The target was the energy transducer TonB from Sporocytophaga.

Target sequence: MFRFILLFILILPVKTFGQNYKAAESSADSIIPATFKGDLQKFLVKTLKYPPEAVKEGIQGKVVVAFSVDTNGVISNPRVEKSVHESLDNEALRLIRLMPPWNPATQNGKTVMSEKSFPVIFRVTEK

Starting nanobody, numbered sequentially: QVQLQESGGGLVQPGGSLRLSCAASGTLSSGRFYGWYRQAPGKERELVASIFGDIIFIYAESVEGRFTISRDNVKNTLYLQMNSLKPEDTAMYYCRDQRGDSWGQGTQVTVSS

Backbone model:
């Protein structure tokens, strides 16, 4: 639990180790989530593909990639949270690794680190 | 190229459901992404769900498991089924194809008790 030092400056009167913004935290339980900056659909058009080998072998399912977004919007620690198959997992990870910086999450008007989950559903067409 | 028009919004209580429709003026391409976006007051417009053909589906984390994008190729209509609606889902909702440069009027969804 190490989150207070990100800002160093604010909210000083009540402190448990690493939580110098505790009082503000209780009054602002709502967090505005991190968001993709720009047009996500245009990014998907340019980047995301159904791996040809997965199509050929009928491999389908829902991959969930998790990652962190820091206070500058930079993505780190992309990892597969829900796996389907190496081919689809790798494509979903590739998509996340190519993303530009996001708009970071905010709480009480201040940027905070956040965790994001990004599901990608691949489904073969029967017909 | 293809013009898209949104409908189906309304006022609903938390936990309720709505289905939004996006009627196309012509044939929906199987080789394009189509998406639903939303914009709440004071916030940036965000992609809520996107579909490529019938084979790739993308959802914003905040709606995953609650919203379903689909398309009807006979009616040339995209749908957004919205279940378990929350006050946070209140926004103007828009549909677009991948090349759209302008936004339509949208359809308002308001979730309040």
């Amino acid at each position: 639990m190490f989150r207070f030092i990100l800002l160093f400056i604010l909210i000083l009167p009540v402190k448990t180790f690493g939580q110098n913004y505790k009082a503000a935290e209780s009054s602002a339980d709502s967090i505005i989530p991190a968001t993709f900056k720009g047009d996500l659909q245009k990014f998907l058009v340019k980047t995301l593909k159904y791996p040809p080998e997965a199509v050929k072998e009928g491999i389908q399912g829902k991959v969930v990639v998790a990652f962190s977004v820091d206070t500058n919007g930079v993505i780190s620690n992309p990892r597969v949270e829900k796996s389907v198959h190496e081919s689809l997992d790798n494509e979903a990870l590739r998509l996340i690794r190519l993303m530009p910086p996001w708009n970071p999450a905010t709480q009480n008007g201040k940027t905070v680190m956040s965790e994001k989950s990004f599901p990608v559903i691949f489904r073969v067409t029967e017909k | 190229q293809v013009q898209l028009q949104e409908s189906g919004g309304g006022l609903v209580q938390p936990g309720g459901s709505l289905r939004l429709s996006c009627a196309a003026s012509g044939t929906l391409s199987s080789g394009r992404f189509y998406g639903w976006y939303r914009q709440a007051p004071g916030k940036e417009r965000e992609l809520v769900a996107s579909i490529f053909g019938d084979i790739i589906f993308i959802y914003a984390e905040s709606v995953e498991g609650r919203f379903t994008i689909s398309r009807d190729n006979v009616k040339n209509t995209l749908y957004l089924q919205m279940n378990s609606l929350k006050p946070e889902d209140t926004a103007m909702y828009y549909c677009r194809d991948q090349r759209g440069d302008s936004w339509g009027q949208g359809t308002q969804v308001t979730v309040s008790s």

All structures and binding outcomes described here are computed predictions, and none was measured experimentally.

## Variant 1: F52I

F52, in the nanobody's CDR2, had no steady contact with the target. With isoleucine there, the design was expected to be a much weaker binder than the starting baseline, and it could not be placed reliably on TonB. The contacts did not explain this, though the ring may have supported neighbouring binder residues.

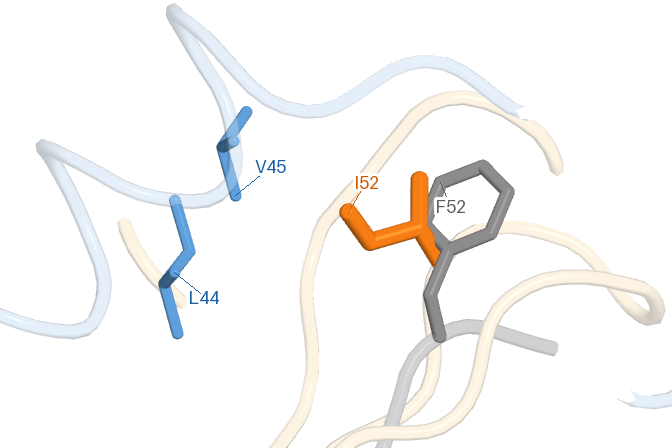
F52I near target L44 and V45, with the old side chain in gray, the new one in orange and target residues in blue. These views use one predicted model apiece and draw its polar contacts as dashes; the description keeps to bonds found in a majority of the models.

## Variant 2: Y59V

Y59 of CDR2 rested against I121, in a strand of the target. The valine variant was expected to be a far weaker binder and was dropped. Its position on the target was uncertain, perhaps because valine was too short to cover I121 as the ring had.

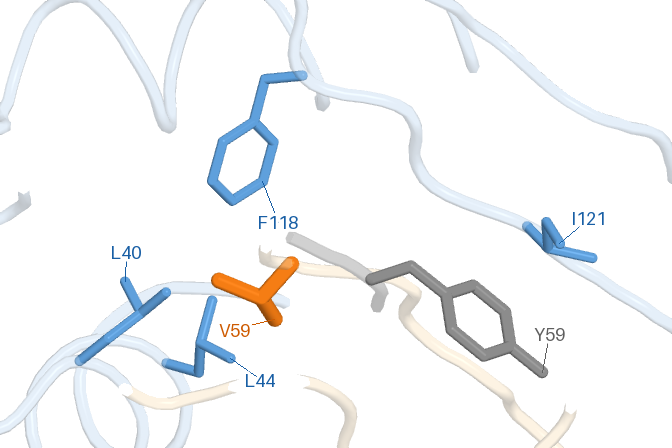
Y59V laid onto the baseline pose, with target L40, L44, F118 and I121.

## Variant 3: I55D

I55 of CDR2 touched target Y50, R123 and T125, and its backbone was hydrogen-bonded to that of R123. Aspartate was expected to make a much weaker binder, so the baseline stood. No dependable binding mode emerged. A short, charged side chain probably offered little to the ring of Y50, and aspartate is also poorly suited to strand pairing.

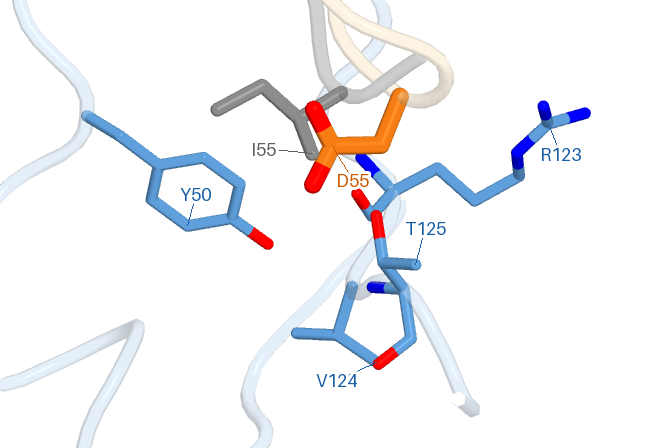
I55D superimposed on the baseline pose, with target Y50, R123, V124 and T125.

## Variant 4: D54Y

D54 of CDR2 formed a backbone hydrogen bond with target R123. A far weaker binder was expected with tyrosine, which was not kept. The model could not settle on a complex. Tyrosine could in principle make the same backbone bond, so the substitution may instead have disturbed the CDR2 turn, a setting that often favors aspartate.

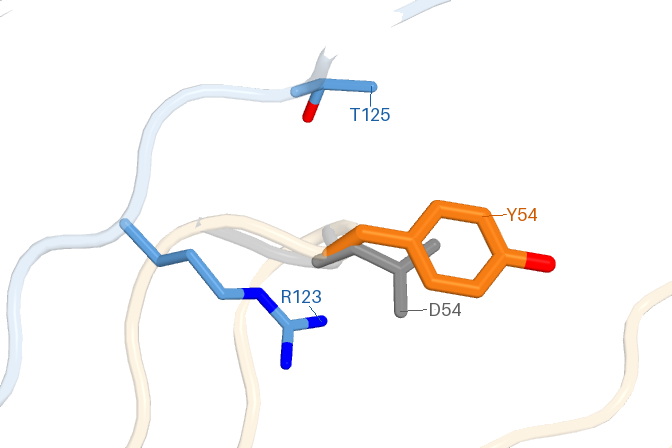
D54Y laid onto the baseline pose, beside target R123 and T125.

## Variant 5: Y59R

Arginine was tried next at Y59, the residue lying against target I121. This variant too was expected to be a much weaker binder, had no reliable placement, and was discarded. Since neither a short hydrophobic side chain nor a long charged one had served, the position probably benefited from a broad aromatic face.

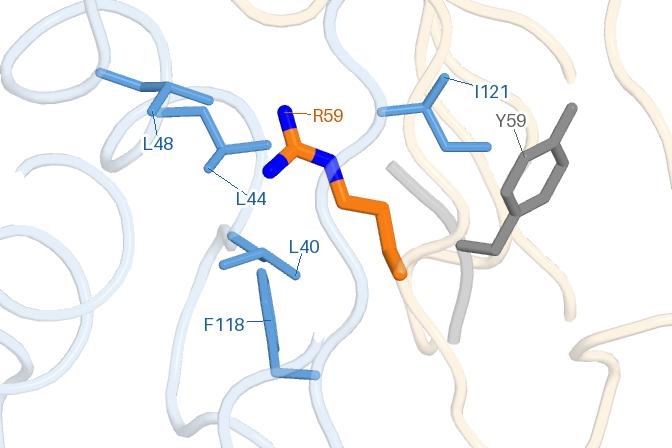
Y59R overlaid on the baseline pose, with target L40, L44, L48, F118 and I121.

## Variant 6: F33G

F33, in CDR1, lay against Q41, L44 and V45 on a target helix. Glycine left a design expected to be a far weaker binder, and the baseline was unchanged. No convincing complex was found. Glycine removes the whole side chain and also loosens the backbone, and either effect could have contributed.

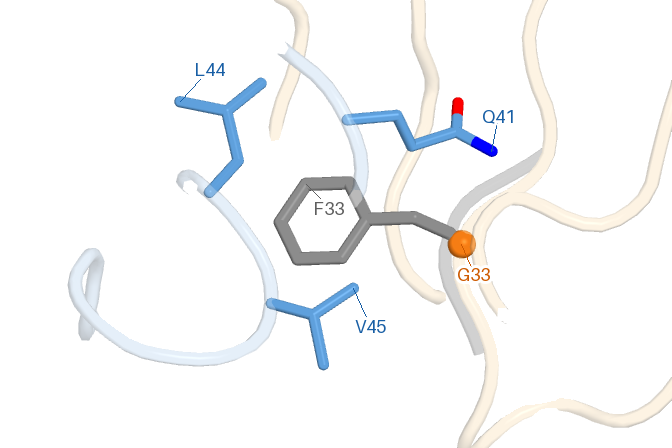
F33G laid onto the baseline pose, with target Q41, L44 and V45.

## Variant 7: F33A

The same phenylalanine, touching target Q41, L44 and V45, was replaced by alanine. The variant was expected to be a stronger binder and became the baseline.

A33 only grazed Q41 and V45, but its neighbours adjusted. Binder F52 now reached L44, and framework Y37 shifted its packing from target D39 to Q41, to which it also hydrogen-bonded. Binder G35 lost its backbone bond to Q41, and I55 its packing against R123. The ring was evidently dispensable, and removing it may have let the helix settle against other residues. Glycine had perhaps lacked the backbone restraint that alanine kept.

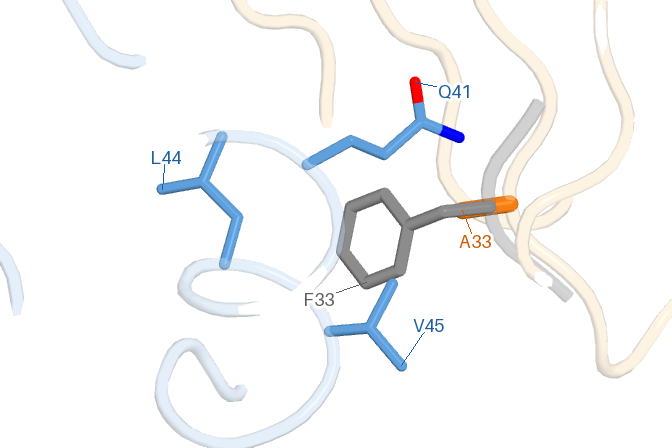
F33A beside target Q41, L44 and V45.

## Variant 8: I55R

Binder I55 now touched target Y50 and still paired with the backbone of R123. With arginine, a stronger binder was expected, and the substitution was carried forward.

R55 kept both interactions, while binder Y37 lost its hydrogen bond to Q41, so the contacts did not account for the gain. Arginine's long aliphatic stem can lie along a tyrosine ring while its charge stays in water, which may be why it succeeded where aspartate had not.

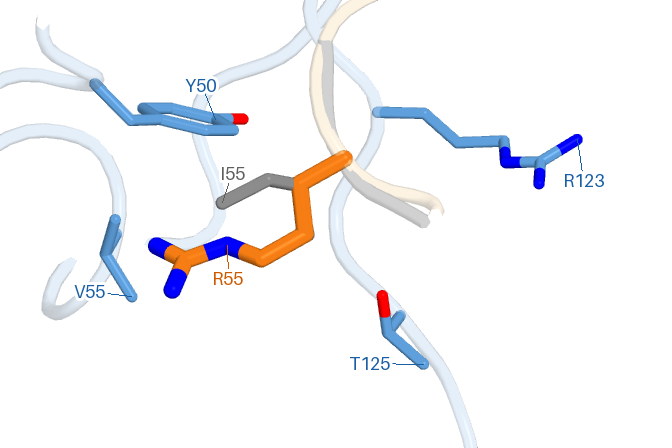
I55R with target Y50, V55, R123 and T125.

## Variant 9: S30D

S30 of CDR1 made no lasting contact with TonB. The aspartate variant was expected to be a much weaker binder and was set aside. It could not be positioned with confidence, and no lost contact explained why. An indirect effect on the shape of CDR1 was one possibility.

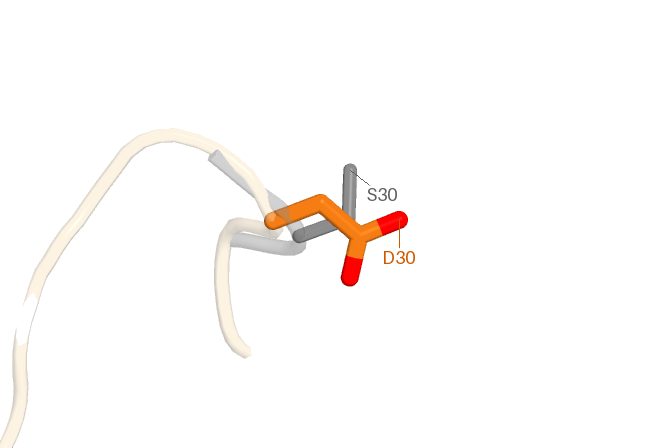
S30D laid onto the baseline pose, with no target residue close enough to be drawn.

## Variant 10: G53L+D54R+I56M

All three substitutions fell in CDR2. G53 had no steady target contact, D54 made its backbone bond with R123, and I56 sat against target L48, Y50 and F122. Together they were expected to give a far weaker binder, and none was retained.

L53 found no partner. R54 gave up the R123 bond for a salt bridge with target E126, and M56 kept isoleucine's contacts while adding K49. Binder A33, Y34 and Y37 gained interactions with Q41, but I58 lost target L48. New contacts were thus no guarantee of better predicted binding. Losing D54 may have mattered, as in variant 4, but the three effects could not be separated.

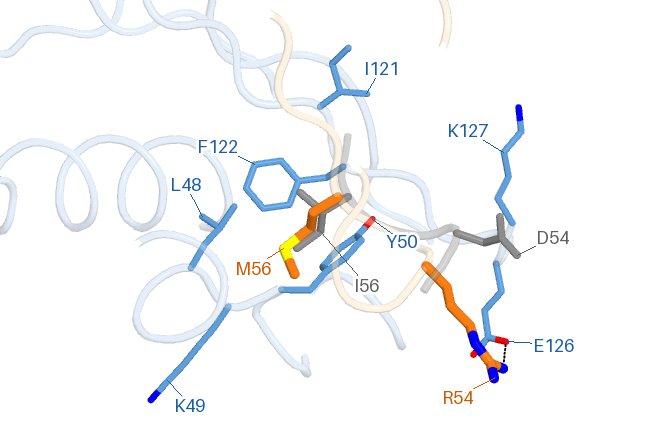
I56M and D54R, with target L48, K49, Y50, I121, F122, E126 and K127.

## Variant 11: R32Y+F52I+G53R

R32 in CDR1 and G53 in CDR2 had no steady target contacts, while F52 by now leaned on target L44 and V45. The combination was expected to be a stronger binder and took over as the baseline.

Y32 brushed V45, and I52 kept both of the ring's contacts. R53 lay against V45 and hydrogen-bonded to the backbone of V45 and L48, plausibly capping carbonyls at the end of the helix. Binder A33 and R96 gained interactions with Q41 and I56 reached K49, while I58 lost L48. No substitution could be credited alone. F52I had fared badly in variant 1, so its effect probably depended on its surroundings, which now included A33 and R53.

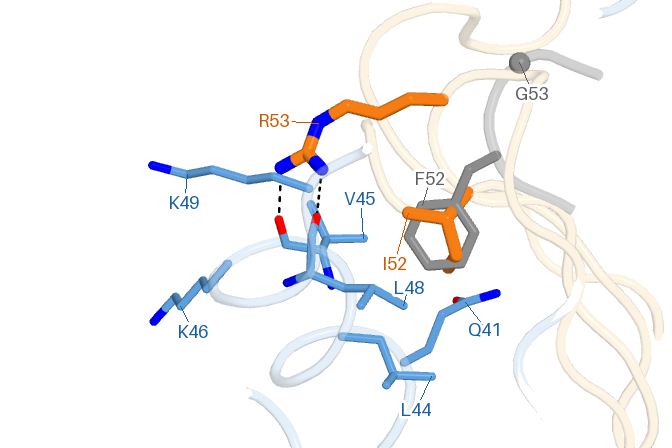
F52I and G53R, with target Q41, L44, V45, K46, L48 and K49.

## Variant 12: S50N

Binder S50, at the start of CDR2, hydrogen-bonded to target Q41. The asparagine variant was expected to be about as strong a binder as the baseline and was not adopted. N50 kept the bond, but A33 lost its packing against Q41, I52 lost V45, and R53 lost its bond to the V45 backbone. Either small, neutral polar residue seemed an adequate partner for Q41.

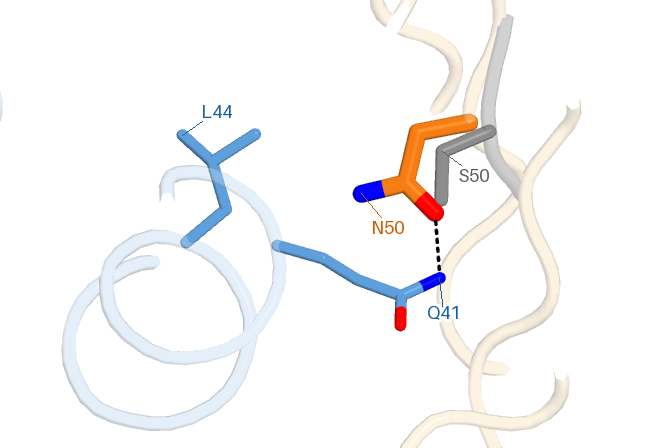
S50N with target Q41 and L44.

## Variant 13: S50D+I52Y+R96N

In CDR2, S50 hydrogen-bonded to target Q41, and I52 touched L44 and V45. R96 of CDR3 formed a salt bridge with target D39 and a hydrogen bond with Q41. Replacing all three was expected to produce a much weaker binder, and the baseline stayed.

No trustworthy complex was obtained. Removing a positive charge beside D39 while adding a negative one nearby may have been unfavorable, or tyrosine may have crowded the helix. The variant did not distinguish these possibilities.

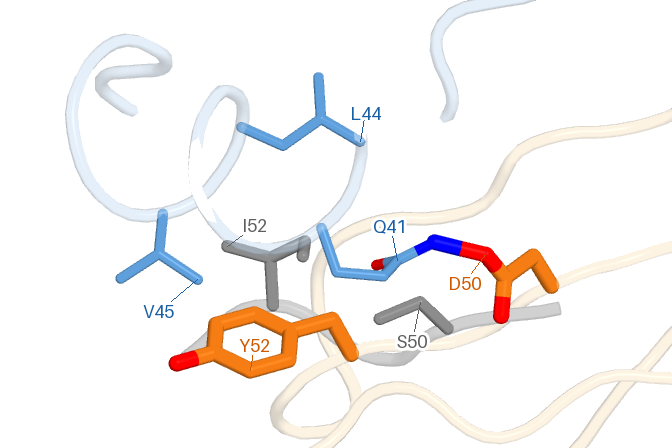
I52Y and S50D, with target Q41, L44 and V45.

## Variant 14: I56G

I56 of CDR2 nestled among target L48, K49, Y50 and F122. With glycine, the design was expected to be a far weaker binder and was rejected. Its placement became uncertain, probably because this largely hydrophobic patch was left unfilled and the backbone grew flexible next to the strand pairing.

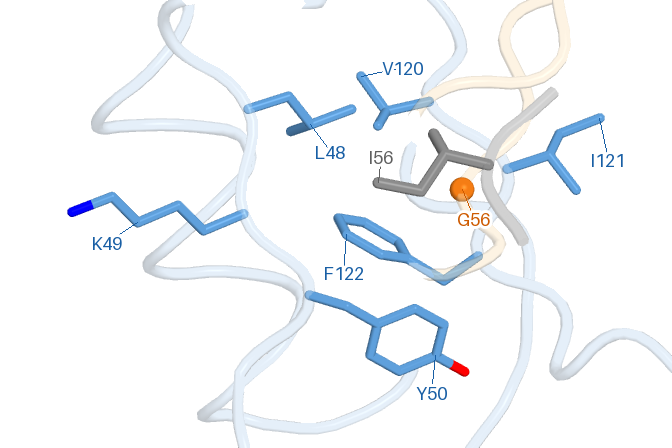
I56G with target L48, K49, Y50, V120, I121 and F122.

## Variant 15: Q98S

Q98, in CDR3, touched K42 and V45 of the target helix. Shortening it to serine was expected to yield a stronger binder, and this became the baseline.

S98 sat against Q41 and V45 and made a backbone hydrogen bond with K42. Binder A33 gained contact with V45 and G35 regained its backbone bond to Q41. R96 now bonded to Q41 through a backbone interaction, while R53 stopped packing against V45. The smaller side chain probably let the binder's main chain approach the helix more closely.

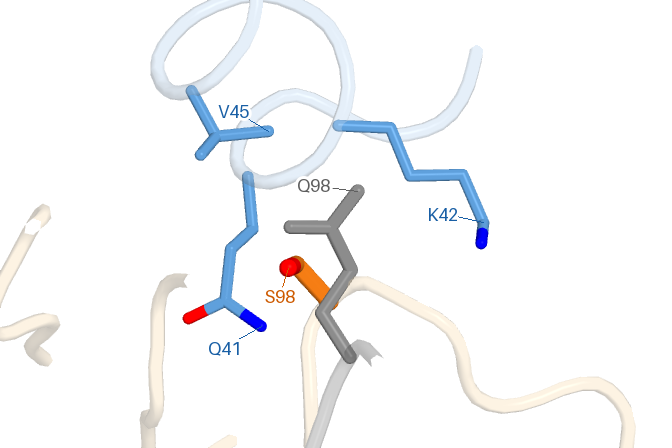
Q98S with target Q41, K42 and V45.

## Variant 16: R53K

R53 of CDR2 hydrogen-bonded to the backbone of target V45 and L48. With lysine, the design was expected to be an essentially equivalent binder, so arginine stayed. K53 bonded to the V45 backbone and lay against that residue, but the L48 bond disappeared, as did the contact between binder I56 and target K49. Either long, positive donor appeared to suit this spot.

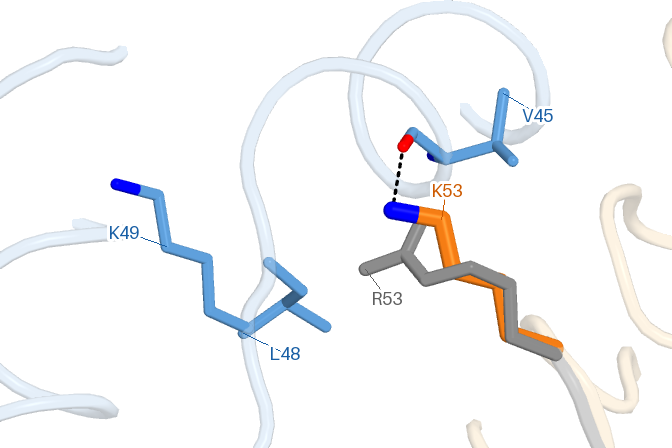
R53K with target V45, L48 and K49.

## What the predictions favor

The best design was variant 15, carrying R32Y+F33A+F52I+G53R+I55R+Q98S. It was expected to be a much stronger binder than the starting nanobody, and its interface was modelled with confidence.

Final sequence: QVQLQESGGGLVQPGGSLRLSCAASGTLSSGYAYGWYRQAPGKERELVASIIRDRIFIYAESVEGRFTISRDNVKNTLYLQMNSLKPEDTAMYYCRDSRGDSWGQGTQVTVSS

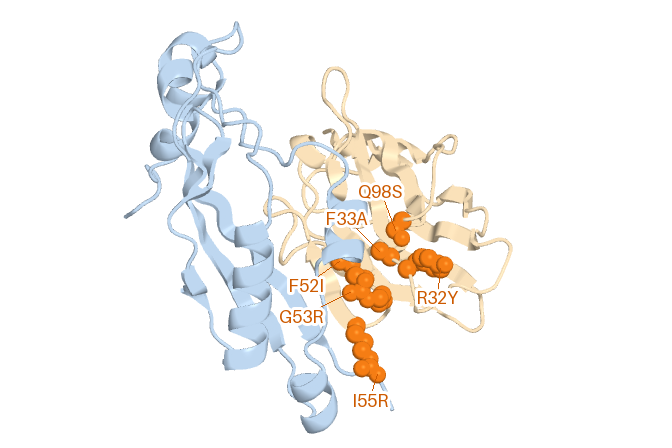
The final complex, with the target in pale blue, the binder in pale orange and side chains that differ from the start as orange spheres.

Along the target strand, the predictions favored backbone pairing of binder R55 and F57 with R123 and I121. They also favored a hydrophobic side chain at binder position 56 against L48, Y50 and F122, tyrosine at 59 against I121, and keeping aspartate at 54. Binder I58 covered L44, F118 and V120, and framework E61 and E64 formed salt bridges with K116 and K62, although these positions were never varied.

Against the target helix, the predictions favored small residues at binder positions 33 and 98 and a neutral hydrogen-bonding partner for Q41 at 50. The best design also had a hydrophobic residue at 52 against L44 and V45, a long positive donor at 53 facing the target backbone, and R96 paired with D39.

The substitutions to avoid, by these predictions, were glycine at binder positions 33 or 56, aspartate at 30 or 55, tyrosine at 54, and valine or arginine at 59. Isoleucine at 52 appeared to be acceptable only alongside other changes.